# A nanobody interface on an Acidocella Smr/MutS family protein

A phenylalanine sits in a helix of the target, an Smr/MutS family protein from an unclassified Acidocella. The site around it combines the charged and nonpolar side chains of that helix with a short strand and neighbouring loops.

Target sequence: ALEGAPAGLDKATWAKFRTQKIRAEARLDLHGHTATHAHAEVRRFLEAAHDLHMRCVEIITGQGEVIARELPHWLNAPGLRPLILAISHPHARNRGAVRVLLRRIRA

Starting nanobody (VHH) sequence: DVQLVESGGGLVQPGGSLRLSCAASESIARYDLMAWYRQGPGEQRELVAVITSENNPRYADSVKGRFTISRDNAKNMVYLLMSNLRPEDTAVYYCNRLKRDPWGQGTQVTVSS

Co-folded model of the target and the binder:
């Protein structure tokens, strides 16, 4: 699973990521979307961000239960998991935003 | 759904400049990534440039140093300033929110002597 401290990521980088010291380079706001449309938007967003060599991005789901609950499952699926190094919530008690640390494209 | 209308294309000589405009039918402030794509004759559509709501641009290698993307959230506009144009830049240029259907009609740029 992508939640929690990921294997293979050094502790200093994980700490910076978890405490928002790595700046999000782009944000996707999913307020007002159906779950089906939100899923498609997340795929397009992360694929583009990865192709453009962005390091960290943020996805805003709002406080709604459906998209917030499903997002970790979408990120863990085979189509997206290979793009992702880690995820975190920037506020411990606010699950309406998720930060995504993206894997580098290897030469 | 936001409608995006491209304009500003035309015929230009090599080395010339053009400024493309993308007018949105509603506020683009909530849409972080706005992009320009292009499609040349017989080619697939390719990403040219992207800009975030915080005005951080990224460019395809083929256009770095020659093209500048910008956005004006207050006017709901996205721009692409193209300089030092080359024949290989000939294409229909599209503004989009990252490969989202439907695409606009685009604006033709033709670089020819």
């Amino acid at each position: 699973a992508l939640e929690g401290a990921p294997a293979g990521l050094d502790k200093a980088t994980w700490a910076k990521f978890r405490t928002q010291k790595i700046r999000a380079e782009a944000r996707l706001d999913l307020h007002g979307h159906t779950a089906t449309h939100a899923h498609a938007e997340v795929r397009r967003f992360l694929e583009a961000a990865h192709d453009l060599h962005m390091r960290c991005v943020e996805i805003i789901t709002g406080q709604g239960e459906v998209i917030a609950r499903e997002l970790p499952h979408w990120l863990n699926a085979p189509g997206l998991r290979p793009l992702i190094l880690a995820i975190s919530h920037p506020h411990a008690r606010n699950r309406g935003a998720v930060r995504v640390l993206l894997r580098r494209i290897r030469a | 759904d936001v409608q995006l209308v491209e304009s500003g294309g035309g015929l230009v000589q090599p080395g010339g400049s053009l400024r493309l405009s993308c007018a949105a039918s509603e506020s683009i402030a909530r849409y972080d990534l706005m992009a320009w794509y292009r499609q040349g004759p017989g080619e697939q559509r390719e990403l040219v440039a992207v800009i975030t709501s915080e005005n951080n641009p990224r460019y395809a290698d083929s256009v770095k140093g020659r093209f500048t993307i910008s956005r004006d959230n207050a006017k709901n506009m996205v721009y692409l300033l193209m300089s030092n144009l080359r024949p290989e830049d000939t294409a229909v240029y599209y503004c989009n929110r990252l490969k989202r259907d439907p695409w606009g009609q685009g604006t033709q740029v033709t670089v020819s002597s």

The structures and binding effects described here all come from computation, not experiment. Residues are numbered sequentially along each chain, without an antibody scheme. Each design is made from, and compared with, the best so far, called the working design.

## CDR1, CDR2 and the nonpolar surface

The first design carries L33->R/V50->L. Binder L33, in CDR1, rests against target A26 and F45, and V50, in CDR2, against target L52. In the presence of these changes, predicted binding appears diminished. No reliable pose emerges, perhaps because a charged arginine suits this nonpolar patch poorly.

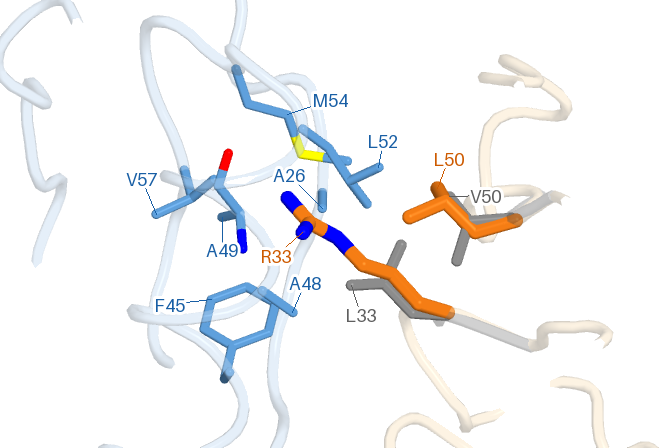
L33->R/V50->L laid onto the earlier pose, with old side chains gray, new ones orange and target residues, including A26, F45 and L52, blue. The close-ups each come from a single predicted structure, whose polar contacts are dashed; the text counts only contacts that most of the models share.

R30->L/V50->I/N56->G alters the same valine and two binder residues that only graze the target, R30 at H33 and N56 at R23. Seemingly, this variant's predicted affinity is lower than the working design's. Its placement is uncertain. Both leucine and isoleucine enlarge position 50, so space beside target L52 may be limited.

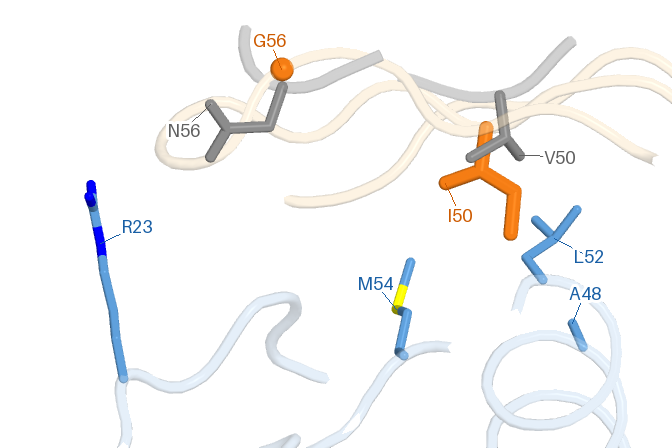
V50->I and N56->G near target R23, L52 and M54.

L33->M/T52->Y replaces binder residues that both lean on target A26, with L33 also reaching F45. With this pair, modelled binding suffers. The new contacts cannot be assigned, although a tyrosine ring could crowd the target strand.

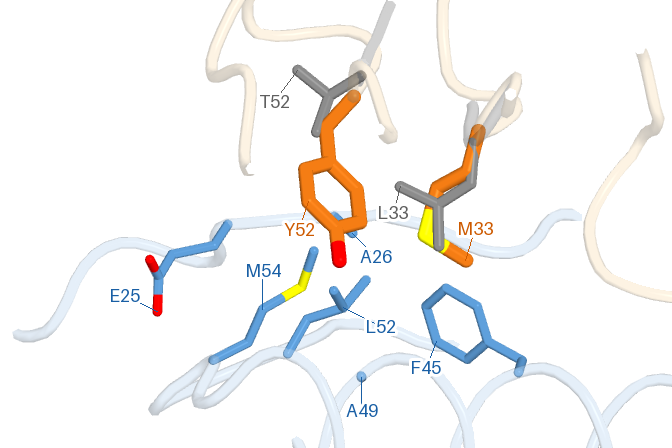
L33->M/T52->Y laid onto the earlier pose, near target E25, A26 and F45.

## The helix face and the strand edge

In R30->D/R97->K/L98->S, the peripheral R30 changes along with two CDR3 residues: R97, salt-bridged to target E41, and L98, set against target A48. The variant's computed affinity is decreased relative to the working design. No dependable pose results; serine plausibly leaves the helix with too little nonpolar cover.

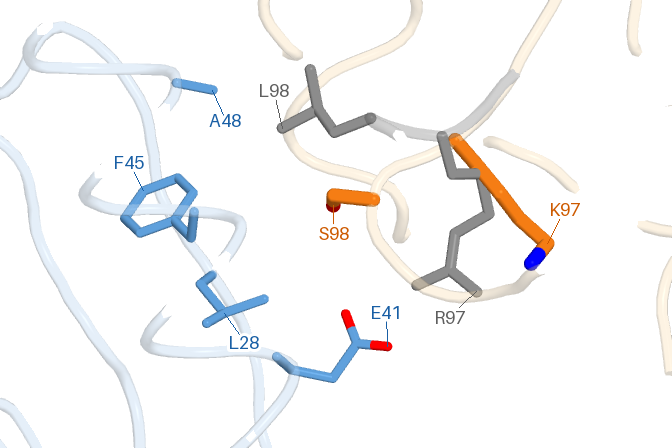
R97->K and L98->S laid onto the earlier pose, near target E41, F45 and A48.

D32->N/P57->A/K99->D involves binder D32, which lies against target A26 and R27 and hydrogen-bonds to the R27 backbone. Binder P57 has no steady partner, and K99 brushes target R44. Probably, these changes leave the binder holding less tightly in the model. The pose is unresolved, so contacts offer no explanation.

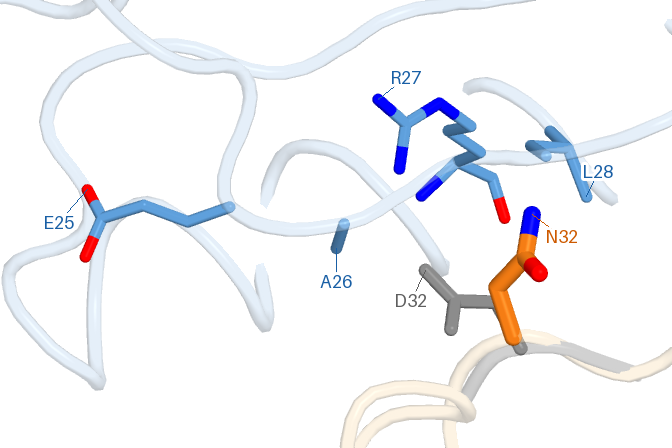
D32->N laid onto the earlier pose, beside target A26, R27 and L28.

R30->K/L33->F/T52->R revisits the binder's light touch on target H33 and its packing around A26 and F45. With these changes present, predicted binding appears weakened. The complex is not placed with confidence, and two larger side chains may compete for room near target A26.

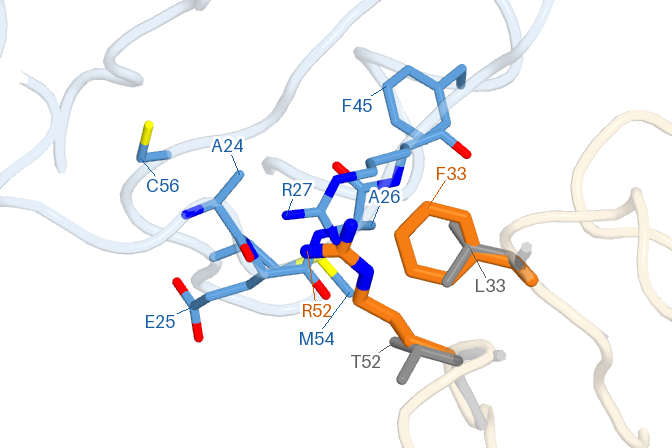
L33->F and T52->R laid onto the earlier pose, near target A26, R27 and F45.

L33->E/T52->N/L98->F changes the binder residues covering target A26, F45 and A48. The variant's computed affinity seems lower than that of the working design. Its contacts are unknown, but burying a carboxylate against target F45 would probably be costly.

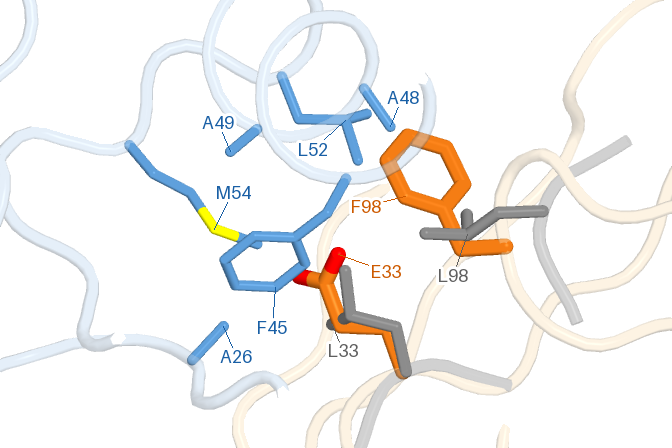
L33->E and L98->F laid onto the earlier pose, near target A26, F45 and A48.

## The charged margins

L33->H/R58->Y/R100->S replaces the leucine on target A26 and F45 together with two binder arginines. R58, in CDR2, pairs with target E25 and hydrogen-bonds to the L52 backbone, while R100, in CDR3, pairs with target E41. Here predicted binding suffers. No trustworthy pose remains, possibly because neither tyrosine nor serine can sustain a salt bridge.

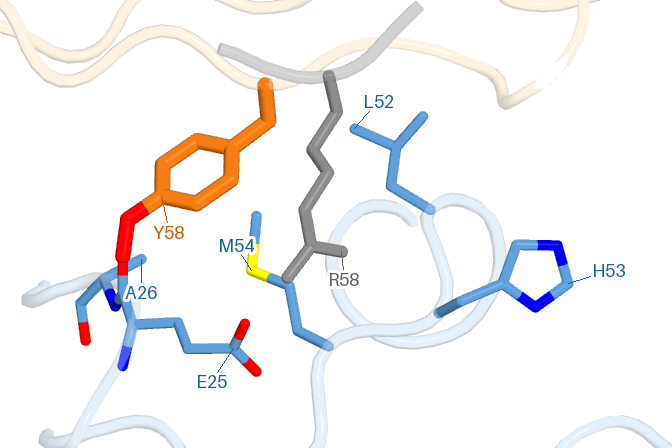
R58->Y near target E25, L52 and M54.

R30->K/R58->K/Y59->G alters the same CDR2 arginine, the R30 that skims target H33, and binder Y59, which has no lasting contact. The variant's predicted affinity is increased, and it becomes the working design.

Binder K58 keeps the salt bridge to target E25 and lies along L52 and M54. G59 just reaches target L52, and K30 has no steady partner. Elsewhere, binder D32 moves its backbone hydrogen bond from target R27 to D29 and meets L28, while framework L47 gains target A48. Lysine may suit this margin by combining charge with a flexible nonpolar stem, though no change is tested alone.

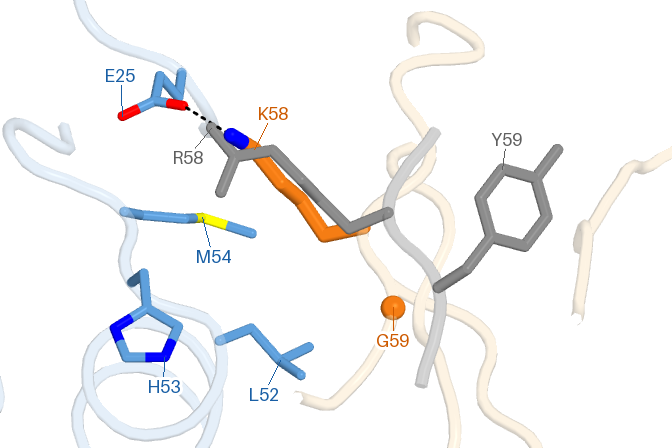
R58->K and Y59->G near target E25, L52, H53 and M54.

D32->F/T52->V/R100->N replaces binder D32 and T52, both on the target strand, and R100, which pairs with target E41 while lying against the like-charged R44. These changes probably leave the binder far less tightly bound, as modelled. Its position is indeterminate; losing both the aspartate's hydrogen bond and the arginine's salt bridge could account for the drop.

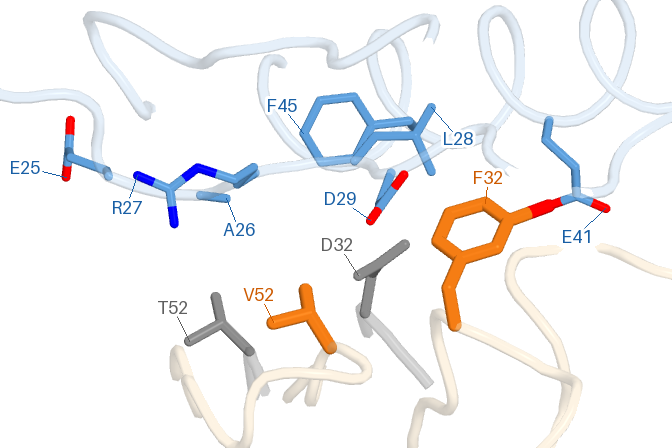
D32->F and T52->V near target A26, R27, L28 and D29.

## CDR3 along the helix

D32->E/R97->T/L98->Y changes the aspartate bonded to target D29 and two CDR3 residues. Binder R97 now only skims target E41, while L98 rests on target R44 and A48 and makes a backbone hydrogen bond to R44. In the presence of these changes, computed binding appears diminished.

Binder Y98 lies against target R44, E47 and A48 and hydrogen-bonds to D51, while T97 has no steady contact. E32 touches target L28 but lacks the backbone bond, and binder L47 leaves target A48. These losses may outweigh what tyrosine adds.

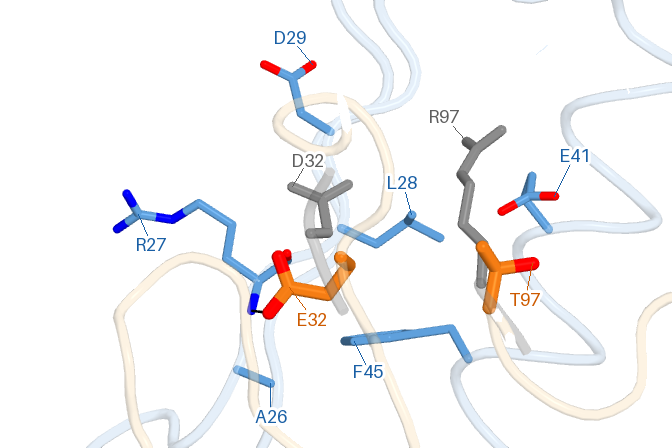
D32->E and R97->T near target L28, D29 and E41.

R97->T/L98->W starts from the same CDR3 contacts, with target E41, R44 and A48. Seemingly, this variant's predicted affinity is far higher than the working design's, and both changes are carried forward.

The pose shifts. Binder W98 spreads across target L28, E41, R44, F45 and A48 and makes a backbone hydrogen bond to H33, while T97 only grazes E41 and R44. Framework Y37 gains a hydrogen bond to target R44, and binder L33 regains target A26 as T52 leaves it. Binder D32 gives up target L28 and D29 and returns to the R27 backbone. The broad indole probably fills space between helix and strand that leucine cannot, although the smaller residue at 97 may help it settle.

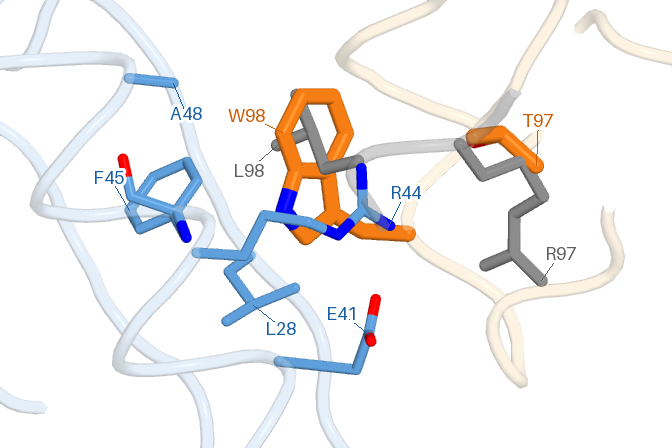
R97->T/L98->W near target L28, R44 and F45, with the old binder laid onto the new pose.

## Contacts across the three loops

L33->V/K58->R/R100->F alters each CDR. Binder L33 covers target A26 and F45, K58 engages E25, L52 and M54, and R100 now hydrogen-bonds to target H37. With this combination, predicted binding suffers greatly.

Binder R58 keeps the lysine's contacts and adds hydrogen bonds to the backbone of target L52 and H53. However, V33 scarcely reaches target A26, and F100 only brushes E41 and R44. Binder Y37 and N96 lose their hydrogen bonds to target R44, and W98 trades target L28 for L52. A looser fit around R44 and F45 is a likely cause.

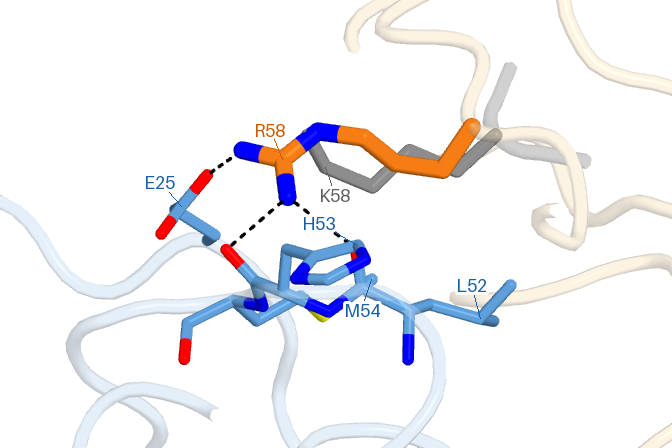
K58->R near target E25, L52, H53 and M54.

V50->W/R100->N/D101->T replaces the binder's valine on target L52, its arginine on H37, and an aspartate close to the like-charged target E41. The variant's computed affinity is sharply decreased. No reliable pose is found, but crowding by tryptophan would agree with the earlier enlargements at position 50.

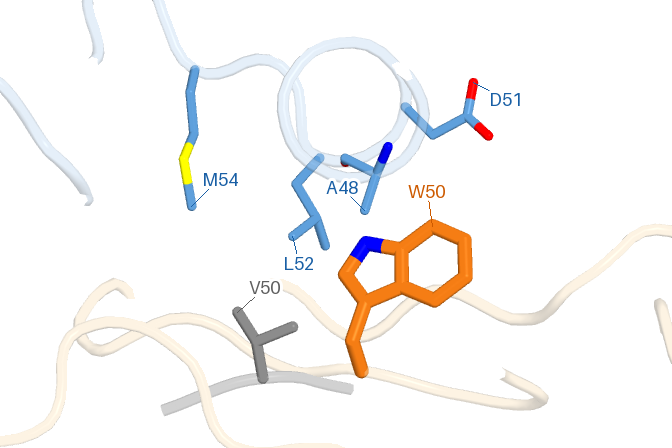
V50->W near target A48, D51, L52 and M54.

D32->Y/W98->L/D101->G changes that same aspartate, the binder tryptophan spanning helix and strand, and the D32 bonded to target R27. The prediction is that these changes leave the binder holding far less tightly. Its contacts cannot be resolved. The result fits important roles for W98 and D32 without separating them.

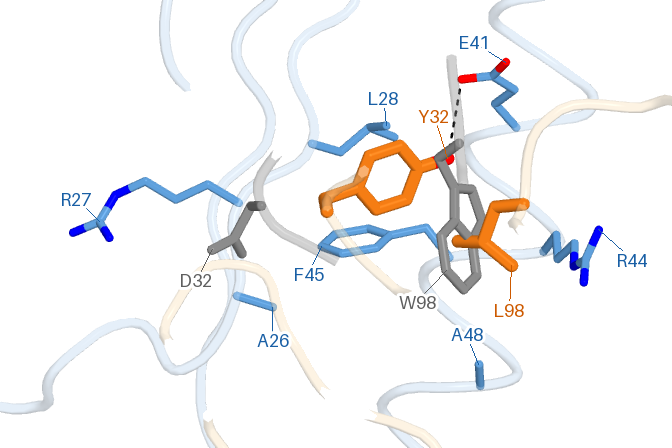
D32->Y and W98->L near target R27, L28, R44 and F45.

L33->I/N96->L/T97->L alters binder L33 on target A26 and F45, N96, hydrogen-bonded to target R44, and T97, lightly touching E41 and R44. In their presence, modelled binding appears greatly diminished. The pose is again uncertain. Leucine cannot reproduce asparagine's side-chain hydrogen bonding, and the branching of isoleucine may fit position 33 poorly.

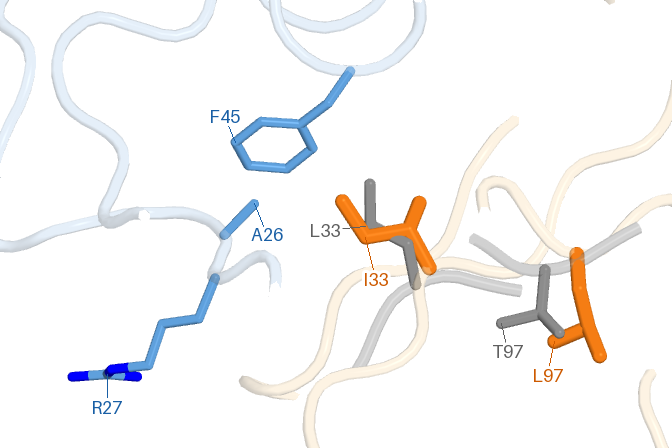
L33->I and T97->L near target A26, R27 and F45.

## The interface as a whole

The best design overall carries R30->K/R58->K/Y59->G/R97->T/L98->W and is predicted to bind far better than the starting nanobody, with a confidently modelled interface.

Final sequence: DVQLVESGGGLVQPGGSLRLSCAASESIAKYDLMAWYRQGPGEQRELVAVITSENNPKGADSVKGRFTISRDNAKNMVYLLMSNLRPEDTAVYYCNTWKRDPWGQGTQVTVSS

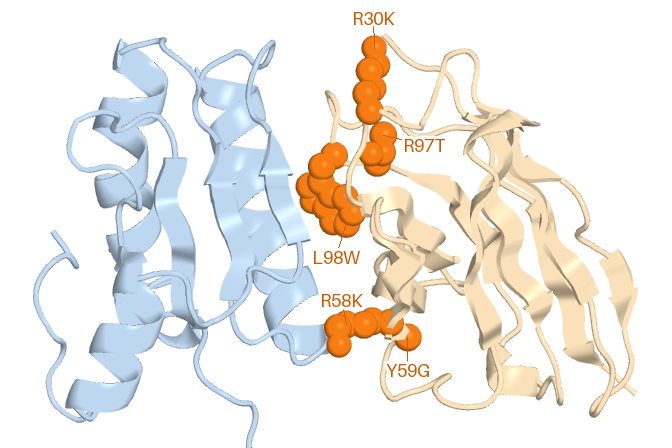
The final complex, with the target pale blue, the binder pale orange and side chains that differ from the start as orange spheres.

The predictions favor a closely fitted nonpolar centre. On the binder, this means tryptophan at 98, paired with threonine at 97, reaching target L28 and the helix around F45. It also means leucine at 33 against target A26 and F45, with L47 and a compact V50 covering target L52.

Around that centre, they favor specific polar partners: aspartate at 32 for the backbone of the target strand, lysine at 58 (introduced with G59) for target E25, and Y37 and N96 for target R44, against which binder W103 also rests. Binder R100 and D61 hydrogen-bond to target H37 and H53, respectively.

The predictions disfavor designs that replace binder D32, L33, T52 or R100, enlarge V50, or give up W98 or the hydrogen bonds to target R44. Because every change comes with others, these preferences are firmer for the combinations than for any single position.